The nanobody in this post covers a patch on a thioesterase family protein from Erysipelotrichaceae. That surface combines the start of the chain, the end of a helix with its following loop, and neighbouring strands.

Target sequence: MELYSVIYRTVEAENLAMVMKSGDLPVLATPQMIAWMEEASCKIAQTKEGYNTVGISMNVSHDAPSPLHARIRIVSHLLEVQGKIYTFEVSAYCGDTCIGKGVHKRAAVNRERFMAKLN

Starting nanobody: QVQLVESGGGLVQAGGSLTLSCVASGRTSDIFAMGWFRQAPGKEREFVAAILWRRGITNYADSVKGRFTISRDDAKNTVYLQMNSLKPEETAVYYCAAVAFDSSSDYDDLYKYWGQGTQVTVSS

Predicted complex (target, then binder):
Amino acid sequence: MELYSVIYRTVEAENLAMVMKSGDLPVLATPQMIAWMEEASCKIAQTKEGYNTVGISMNVSHDAPSPLHARIRIVSHLLEVQGKIYTFEVSAYCGDTCIGKGVHKRAAVNRERFMAKLN
Amino acid sequence: QVQLVESGGGLVQAGGSLTLSCVASGRTSDIFAMGWFRQAPGKEREFVAAILWRRGITNYADSVKGRFTISRDDAKNTVYLQMNSLKPEETAVYYCAAVAFDSSSDYDDLYKYWGQGTQVTVSS
Repeated sequence: MELYSVIYRTVEAENLAMVMKSGDLPVLATPQMIAWMEEASCKIAQTKEGYNTVGISMNVSHDAPSPLHARIRIVSHLLEVQGKIYTFEVSAYCGDTCIGKGVHKRAAVNRERFMAKLN
Repeated sequence: QVQLVESGGGLVQAGGSLTLSCVASGRTSDIFAMGWFRQAPGKEREFVAAILWRRGITNYADSVKGRFTISRDDAKNTVYLQMNSLKPEETAVYYCAAVAFDSSSDYDDLYKYWGQGTQVTVSS
């Protein structure tokens, strides 16, 4: 638990699977939990000048459902910085229950060069 | 290559305060984060606090939260650990450590560079 970030989010209507079209039930959408895990990772994904990180993989499980208004704690631990590749351990909790966990990877890219390739 | 040198250790009475310093030299532009660990006799080395060098985000072990403060001085390439309300069980060698850009977990952890340590003794 050496380098990490924690963020807190409340499940609102726009975060429900039925609203995001990622399922039919009024529970926290898996992609929304994943987006929060990425957000937490970004907080500690420092780069050198002129660089940004982009997500390249997200391998997680969503292990428990969370209802509207649930308070979610999201944690990201930086495990490794190897060249341009950052590896994070990500997890999410509702109270004492781990609702999801896994591994996220990001790559440091040159901002200008990366955006230029989209043309 | 980054070299780390700790200072500020010593003897202090329980409830007292002490400030540790760690000066980084060499390729300091490679520093991603700096932190403090401690090791008491016969125990495993444990995390105390860390700070991300550019963003200033800090992390603390639960046992020291609210009593210890990590900070940095960019111009001096120095990290500080202000320790308040010290307890006898916090007697240990305190190590400064750094995470570099391009750090790996080759052996067993994220911190690539280590100081030689400074002794903190908290008397009853």

All structures and binding outcomes here are computed, not measured. Residues are numbered sequentially along each chain, rather than by an antibody scheme. Each mutant is built on the baseline, the best design so far, and its replacements are kept only if it becomes the new baseline.

## Ala50 and Leu52

How does A50S/L52P change affinity? In CDR2, Ala50 grazes the target's Glu2 and Leu3, while Leu52 packs against Leu3, Ile44 and Gln46. Predicted affinity falls sharply, and no reliable pose emerges. Proline may disrupt the backbone and remove useful packing, but the two replacements cannot be judged separately.

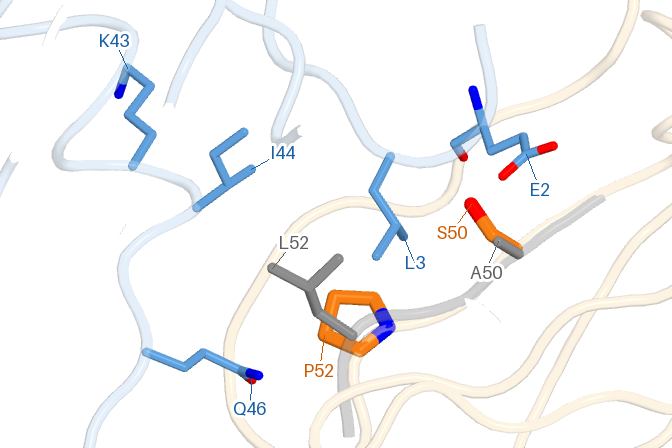
A50S/L52P laid onto the earlier pose near target Glu2, Leu3, Ile44 and Gln46, with old side chains gray, new ones orange and target residues blue. Only one of the repeated predictions is pictured each time, with dashes for its possible hydrogen bonds; the text goes by what most predictions agree on, which may be fewer bonds.

## Ser104

How does S104T stack up against the baseline? This CDR3 serine lightly touches target Glu80, Val81 and Gln82. The mutant is predicted to fall behind. Threonine brushes only Gln82, and CDR2's contacts rearrange, with no clear cause for the decline.

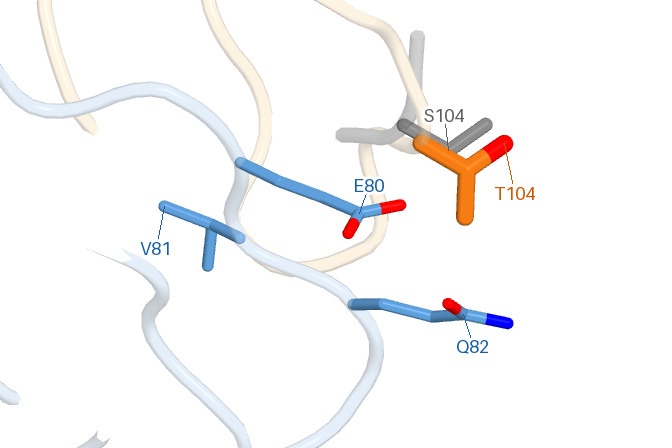
S104T beside target Glu80, Val81 and Gln82.

## Leu110

Should we expect L110Y to leave binding intact? Leu110 in CDR3 rests against target Leu3 and Glu80. Predicted binding becomes much worse, with no dependable pose. The bulkier, rigid ring may not fit where leucine does.

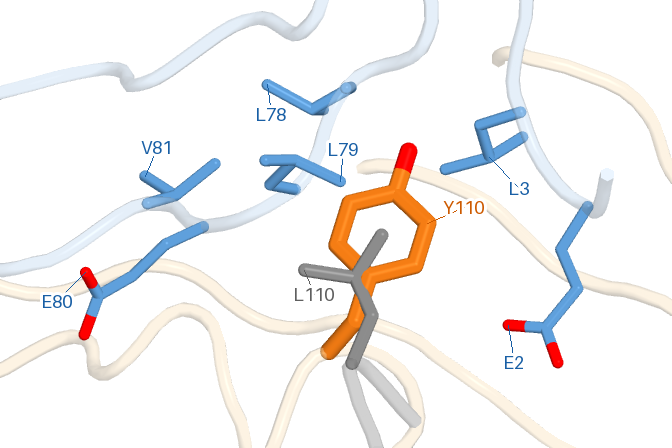
L110Y laid onto the earlier pose near target Leu3 and Glu80.

## Val99

What does V99M do to affinity? Val99 in CDR3 only skims target Leu3. Computed affinity drops steeply, and the complex cannot be placed with confidence. Perhaps the compact valine supports the loop's shape in a way methionine cannot.

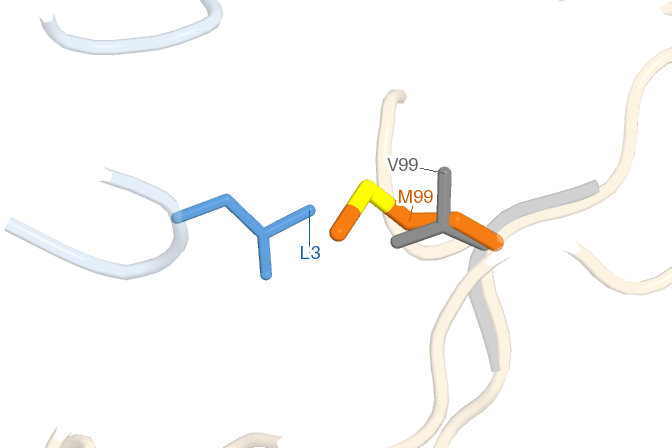
V99M laid onto the earlier pose near target Leu3.

## Phe101

How does F101Y compare with the baseline? CDR3's Phe101 packs against target Thr47 and Lys48. The mutant is predicted to come out ahead and becomes the baseline. Tyrosine keeps that packing and adds hydrogen bonds to Gln46 and the Thr47 backbone. Its hydroxyl likely suits this polar loop.

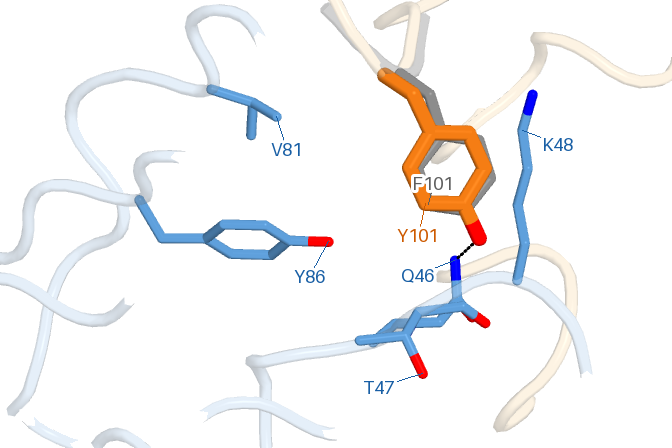
F101Y beside target Gln46, Thr47 and Lys48.

## Arg55 to asparagine

Will R55N change binding? Arg55 in CDR2 hydrogen-bonds to the backbone of target Cys42 and Lys43, packs on Gln46, and bonds to Gln46 through its own backbone. The prediction is weaker binding. Asparagine loses the Cys42 bond and the packing, probably because it lacks arginine's reach.

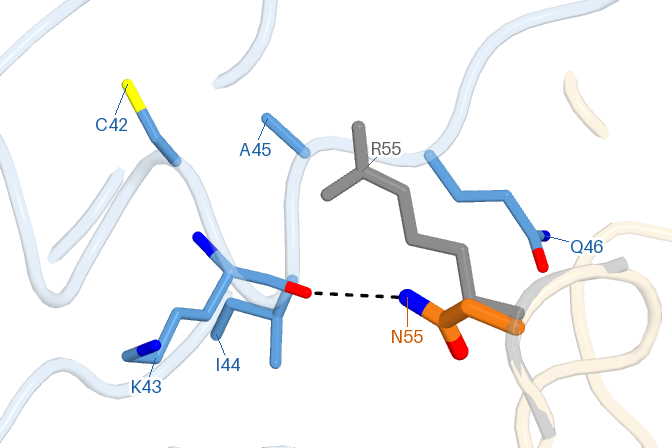
R55N beside target Cys42, Lys43 and Gln46.

## Arg55 to serine

How does R55S affect affinity? It replaces the same arginine, which meets target Cys42, Lys43 and Gln46. Modelled affinity goes down. Only the bond from the binder's backbone to Gln46 remains here. Both results suggest that this helix end, with its exposed carbonyls, favors a long hydrogen-bond donor.

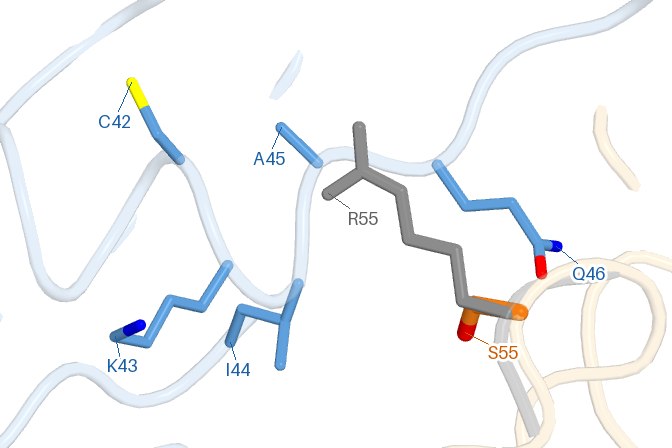
R55S beside target Cys42, Lys43 and Gln46.

## Tyr111 and Lys112

Where does Y111D/K112E stand against the baseline? In CDR3, Tyr111 packs on target Glu2, while Lys112 makes no lasting contact. The mutant leads in predicted binding and becomes the baseline.

Neither new residue holds a contact with the target, but the pose shifts. The binder's Phe37, Phe47 and Ala50 now pack on target Met1, while its Asp30 loses a salt bridge to Lys48 and its Tyr101 loses the Gln46 bond. The benefit may come from this reseating, and neither replacement can be credited alone.

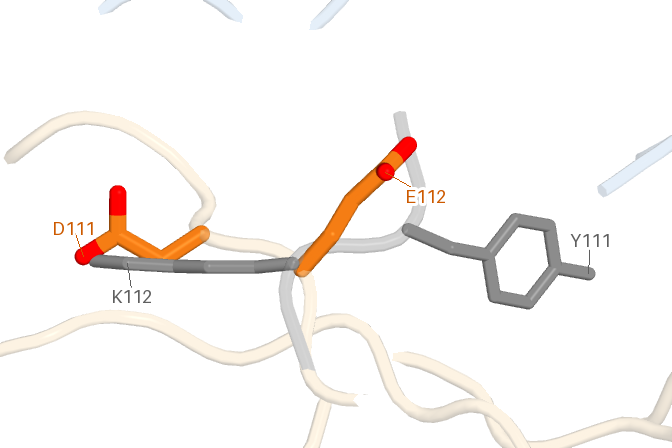
Y111D/K112E with the old binder laid onto the new pose, and no target residue close enough to draw.

## Ser105

Does S105D leave binding intact? This CDR3 serine just brushes target Lys48. Predicted binding is about the same, so the baseline stands. Aspartate bonds to Lys48 through its backbone but forms no salt bridge, so its charge apparently adds little.

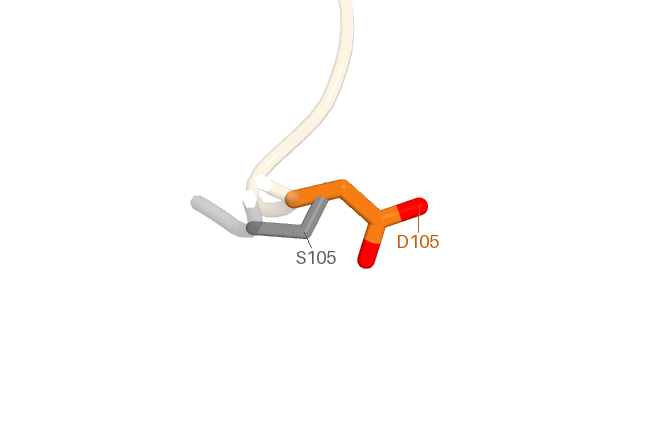
S105D, with no target residue close enough to draw.

## Asn59

How does N59Y change affinity? CDR2's Asn59 packs on target Leu3 and Tyr4 and hydrogen-bonds to the Tyr4 backbone. Predicted affinity is far lower. Tyrosine keeps these contacts, but the binder's Phe32, Ala33 and Phe47 lose packing on Tyr86, Leu3 and Glu2, respectively. The larger ring may push the surfaces apart.

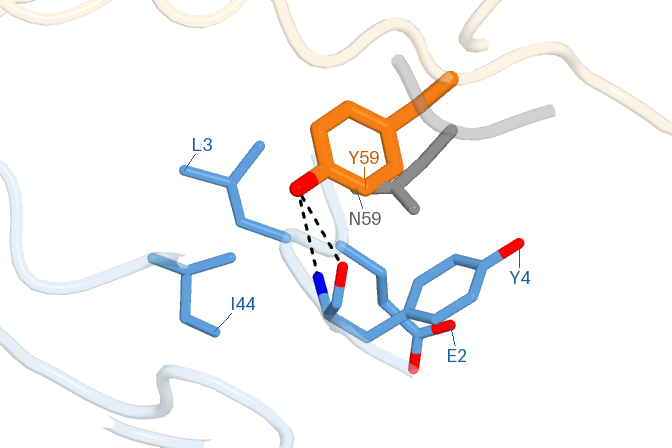
N59Y beside target Glu2, Leu3 and Tyr4.

## Asp108

How does D108H stack up? The binder's Asp108, in CDR3, hardly touches target Gly83. The mutant is predicted to beat the baseline and takes its place.

Histidine packs among target Thr47, Lys48, Tyr51, Tyr86 and Ala108, and bonds to the backbones of Lys48 and Gly83. The binder's Asp106 also gains a salt bridge to Lys84. Despite some losses elsewhere, a ring that both packs and hydrogen-bonds seems well suited to this partly aromatic pocket.

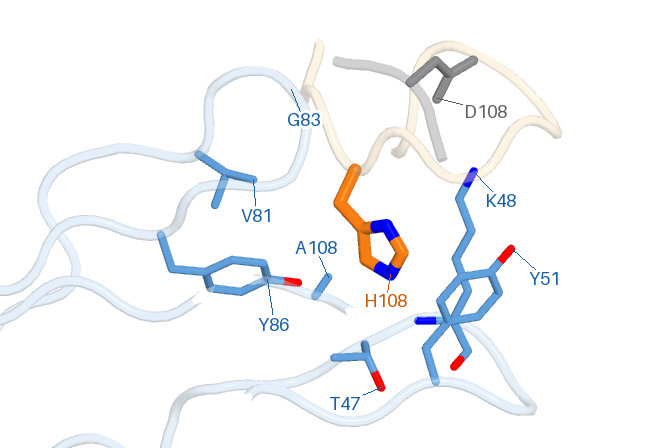
D108H among target Thr47, Lys48, Tyr51, Gly83, Tyr86 and Ala108, with the old binder laid onto the new pose.

## Phe32 and Met34

Should we expect F32Q/M34Y to alter binding? In CDR1, Phe32 packs on target Leu3, Gln46 and Leu78, while Met34 grazes Met1. Computed binding is much weaker. Glutamine keeps Gln46 but loses both leucines, and tyrosine still only grazes Met1. Lost hydrophobic packing is a plausible cause, though either replacement could contribute.

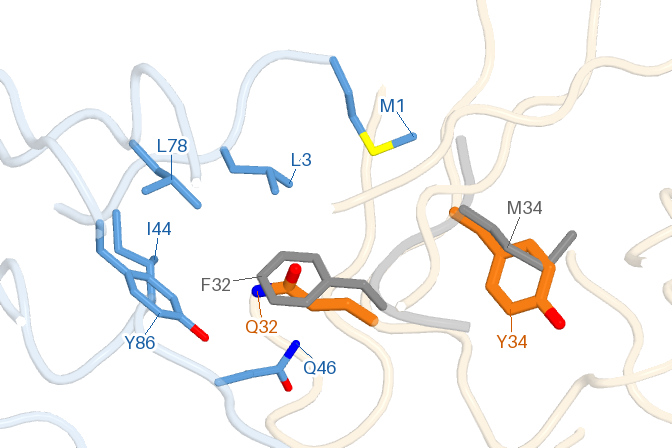
F32Q/M34Y beside target Met1, Leu3, Gln46 and Leu78.

## Asp106

What does D106S do to affinity? CDR3's Asp106 hydrogen-bonds to target Tyr51, packs on Tyr51 and Lys84, and forms salt bridges with Lys84 and Arg113. Predicted affinity plunges. Serine holds no contact, and the binder's Tyr101 and Ser103 lose bonds to Lys48. The negative charge probably anchors the loop.

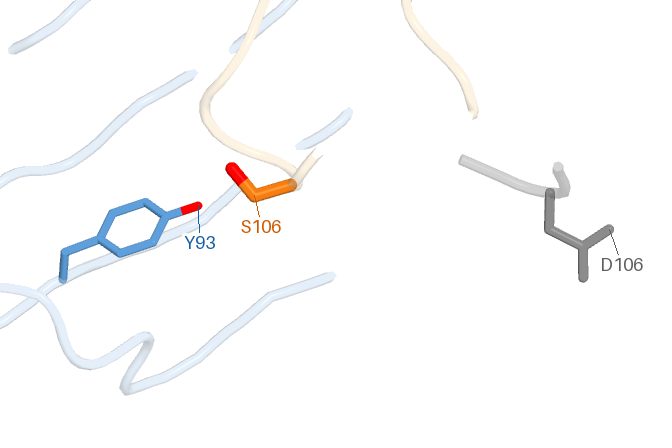
D106S with the old binder laid onto the new pose, and target Tyr93 drawn.

## His108

How does H108L compare with the baseline? The binder's His108 sits in the pocket lined by target Thr47, Lys48, Tyr51, Tyr86 and Ala108. The mutant trails far behind in the prediction. Leucine retains only Lys48 packing and the backbone bond to Gly83. Together with the aspartate result, this suggests the pocket favors histidine's flat, polar ring over charge or greasiness alone.

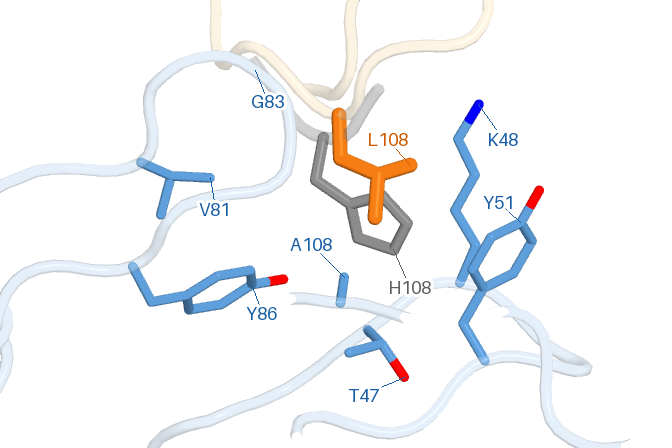
H108L among target Lys48, Tyr51, Gly83 and Tyr86.

## Ser104 to glycine

Will S104G change binding? In the current pose, the binder's Ser104 only brushes target Lys48. Predicted binding stays roughly level, and serine is kept. Glycine makes the same glancing contact, so the side chain seems dispensable, although the larger threonine fared worse in the earlier pose.

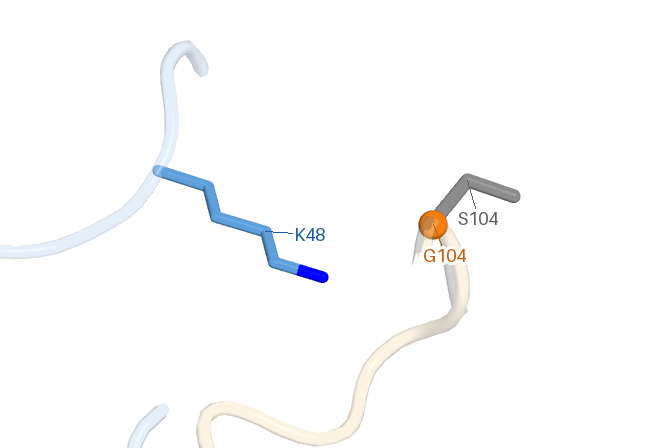
S104G beside target Lys48.

## Ala50 to tyrosine

How does A50Y affect affinity? The binder's Ala50 now packs on target Met1. Modelled affinity declines. Tyrosine instead reaches Leu3 and Tyr4 and bonds to the Tyr4 backbone, while the binder's Phe47 loses Met1 and Glu2. The new contacts apparently fail to repay those displaced.

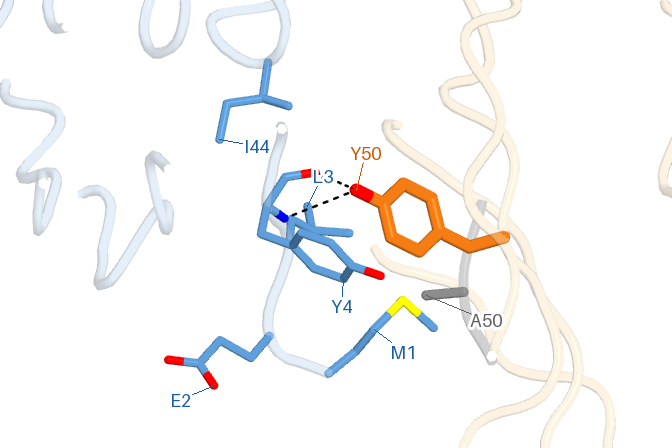
A50Y beside target Met1, Glu2, Leu3 and Tyr4.

## Ala50 to isoleucine

Where does A50I stand against the baseline? It replaces the same alanine against target Met1. The mutant is predicted to lag far behind. Isoleucine moves to Leu3, while the binder's Ala33 loses Leu3 and its Phe47 loses Met1. Both larger residues seem to disturb packing around Met1, though size does not explain why isoleucine fares worse than tyrosine.

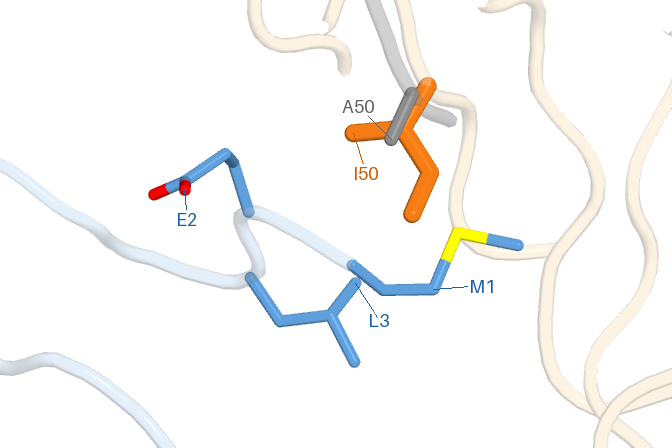
A50I beside target Met1, Glu2 and Leu3.

## What this target wants

The best design carries F101Y/D108H/Y111D/K112E. It is predicted to bind far better than the starting nanobody, with a confidently modelled interface.

Final nanobody: QVQLVESGGGLVQAGGSLTLSCVASGRTSDIFAMGWFRQAPGKEREFVAAILWRRGITNYADSVKGRFTISRDDAKNTVYLQMNSLKPEETAVYYCAAVAYDSSSDYHDLDEYWGQGTQVTVSS

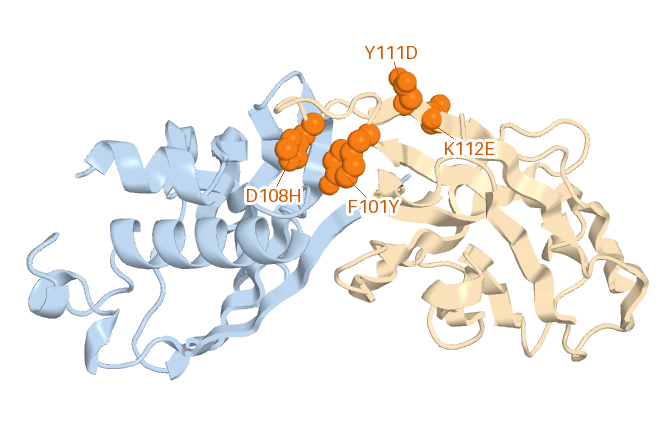
The final complex, with the target pale blue, the binder pale orange and side chains that differ from the start as orange spheres.

The predictions favor a CDR3 that combines packing with polar bonds: Tyr101 against the target's Thr47 and Lys48, His108 in the pocket by Tyr51 and Tyr86, and acidic Asp106 facing Lys84 and Arg113. The binder's Asp111 and Glu112 are favored as a pair, apparently indirectly.

In CDR2, they favor a long donor, Arg55, at the target's helix end, with compact Ala50 and Asn59 against the start of its chain. The binder's Phe32 and Leu52 supply hydrophobic packing, though each was replaced only as part of a pair.

The predictions argue against larger side chains at binder positions 50, 59, 99 and 110, and against giving up the arginine at 55, the charge at 106 or the ring at 108. Glycine at 104 and aspartate at 105 appear tolerated but bring no predicted gain.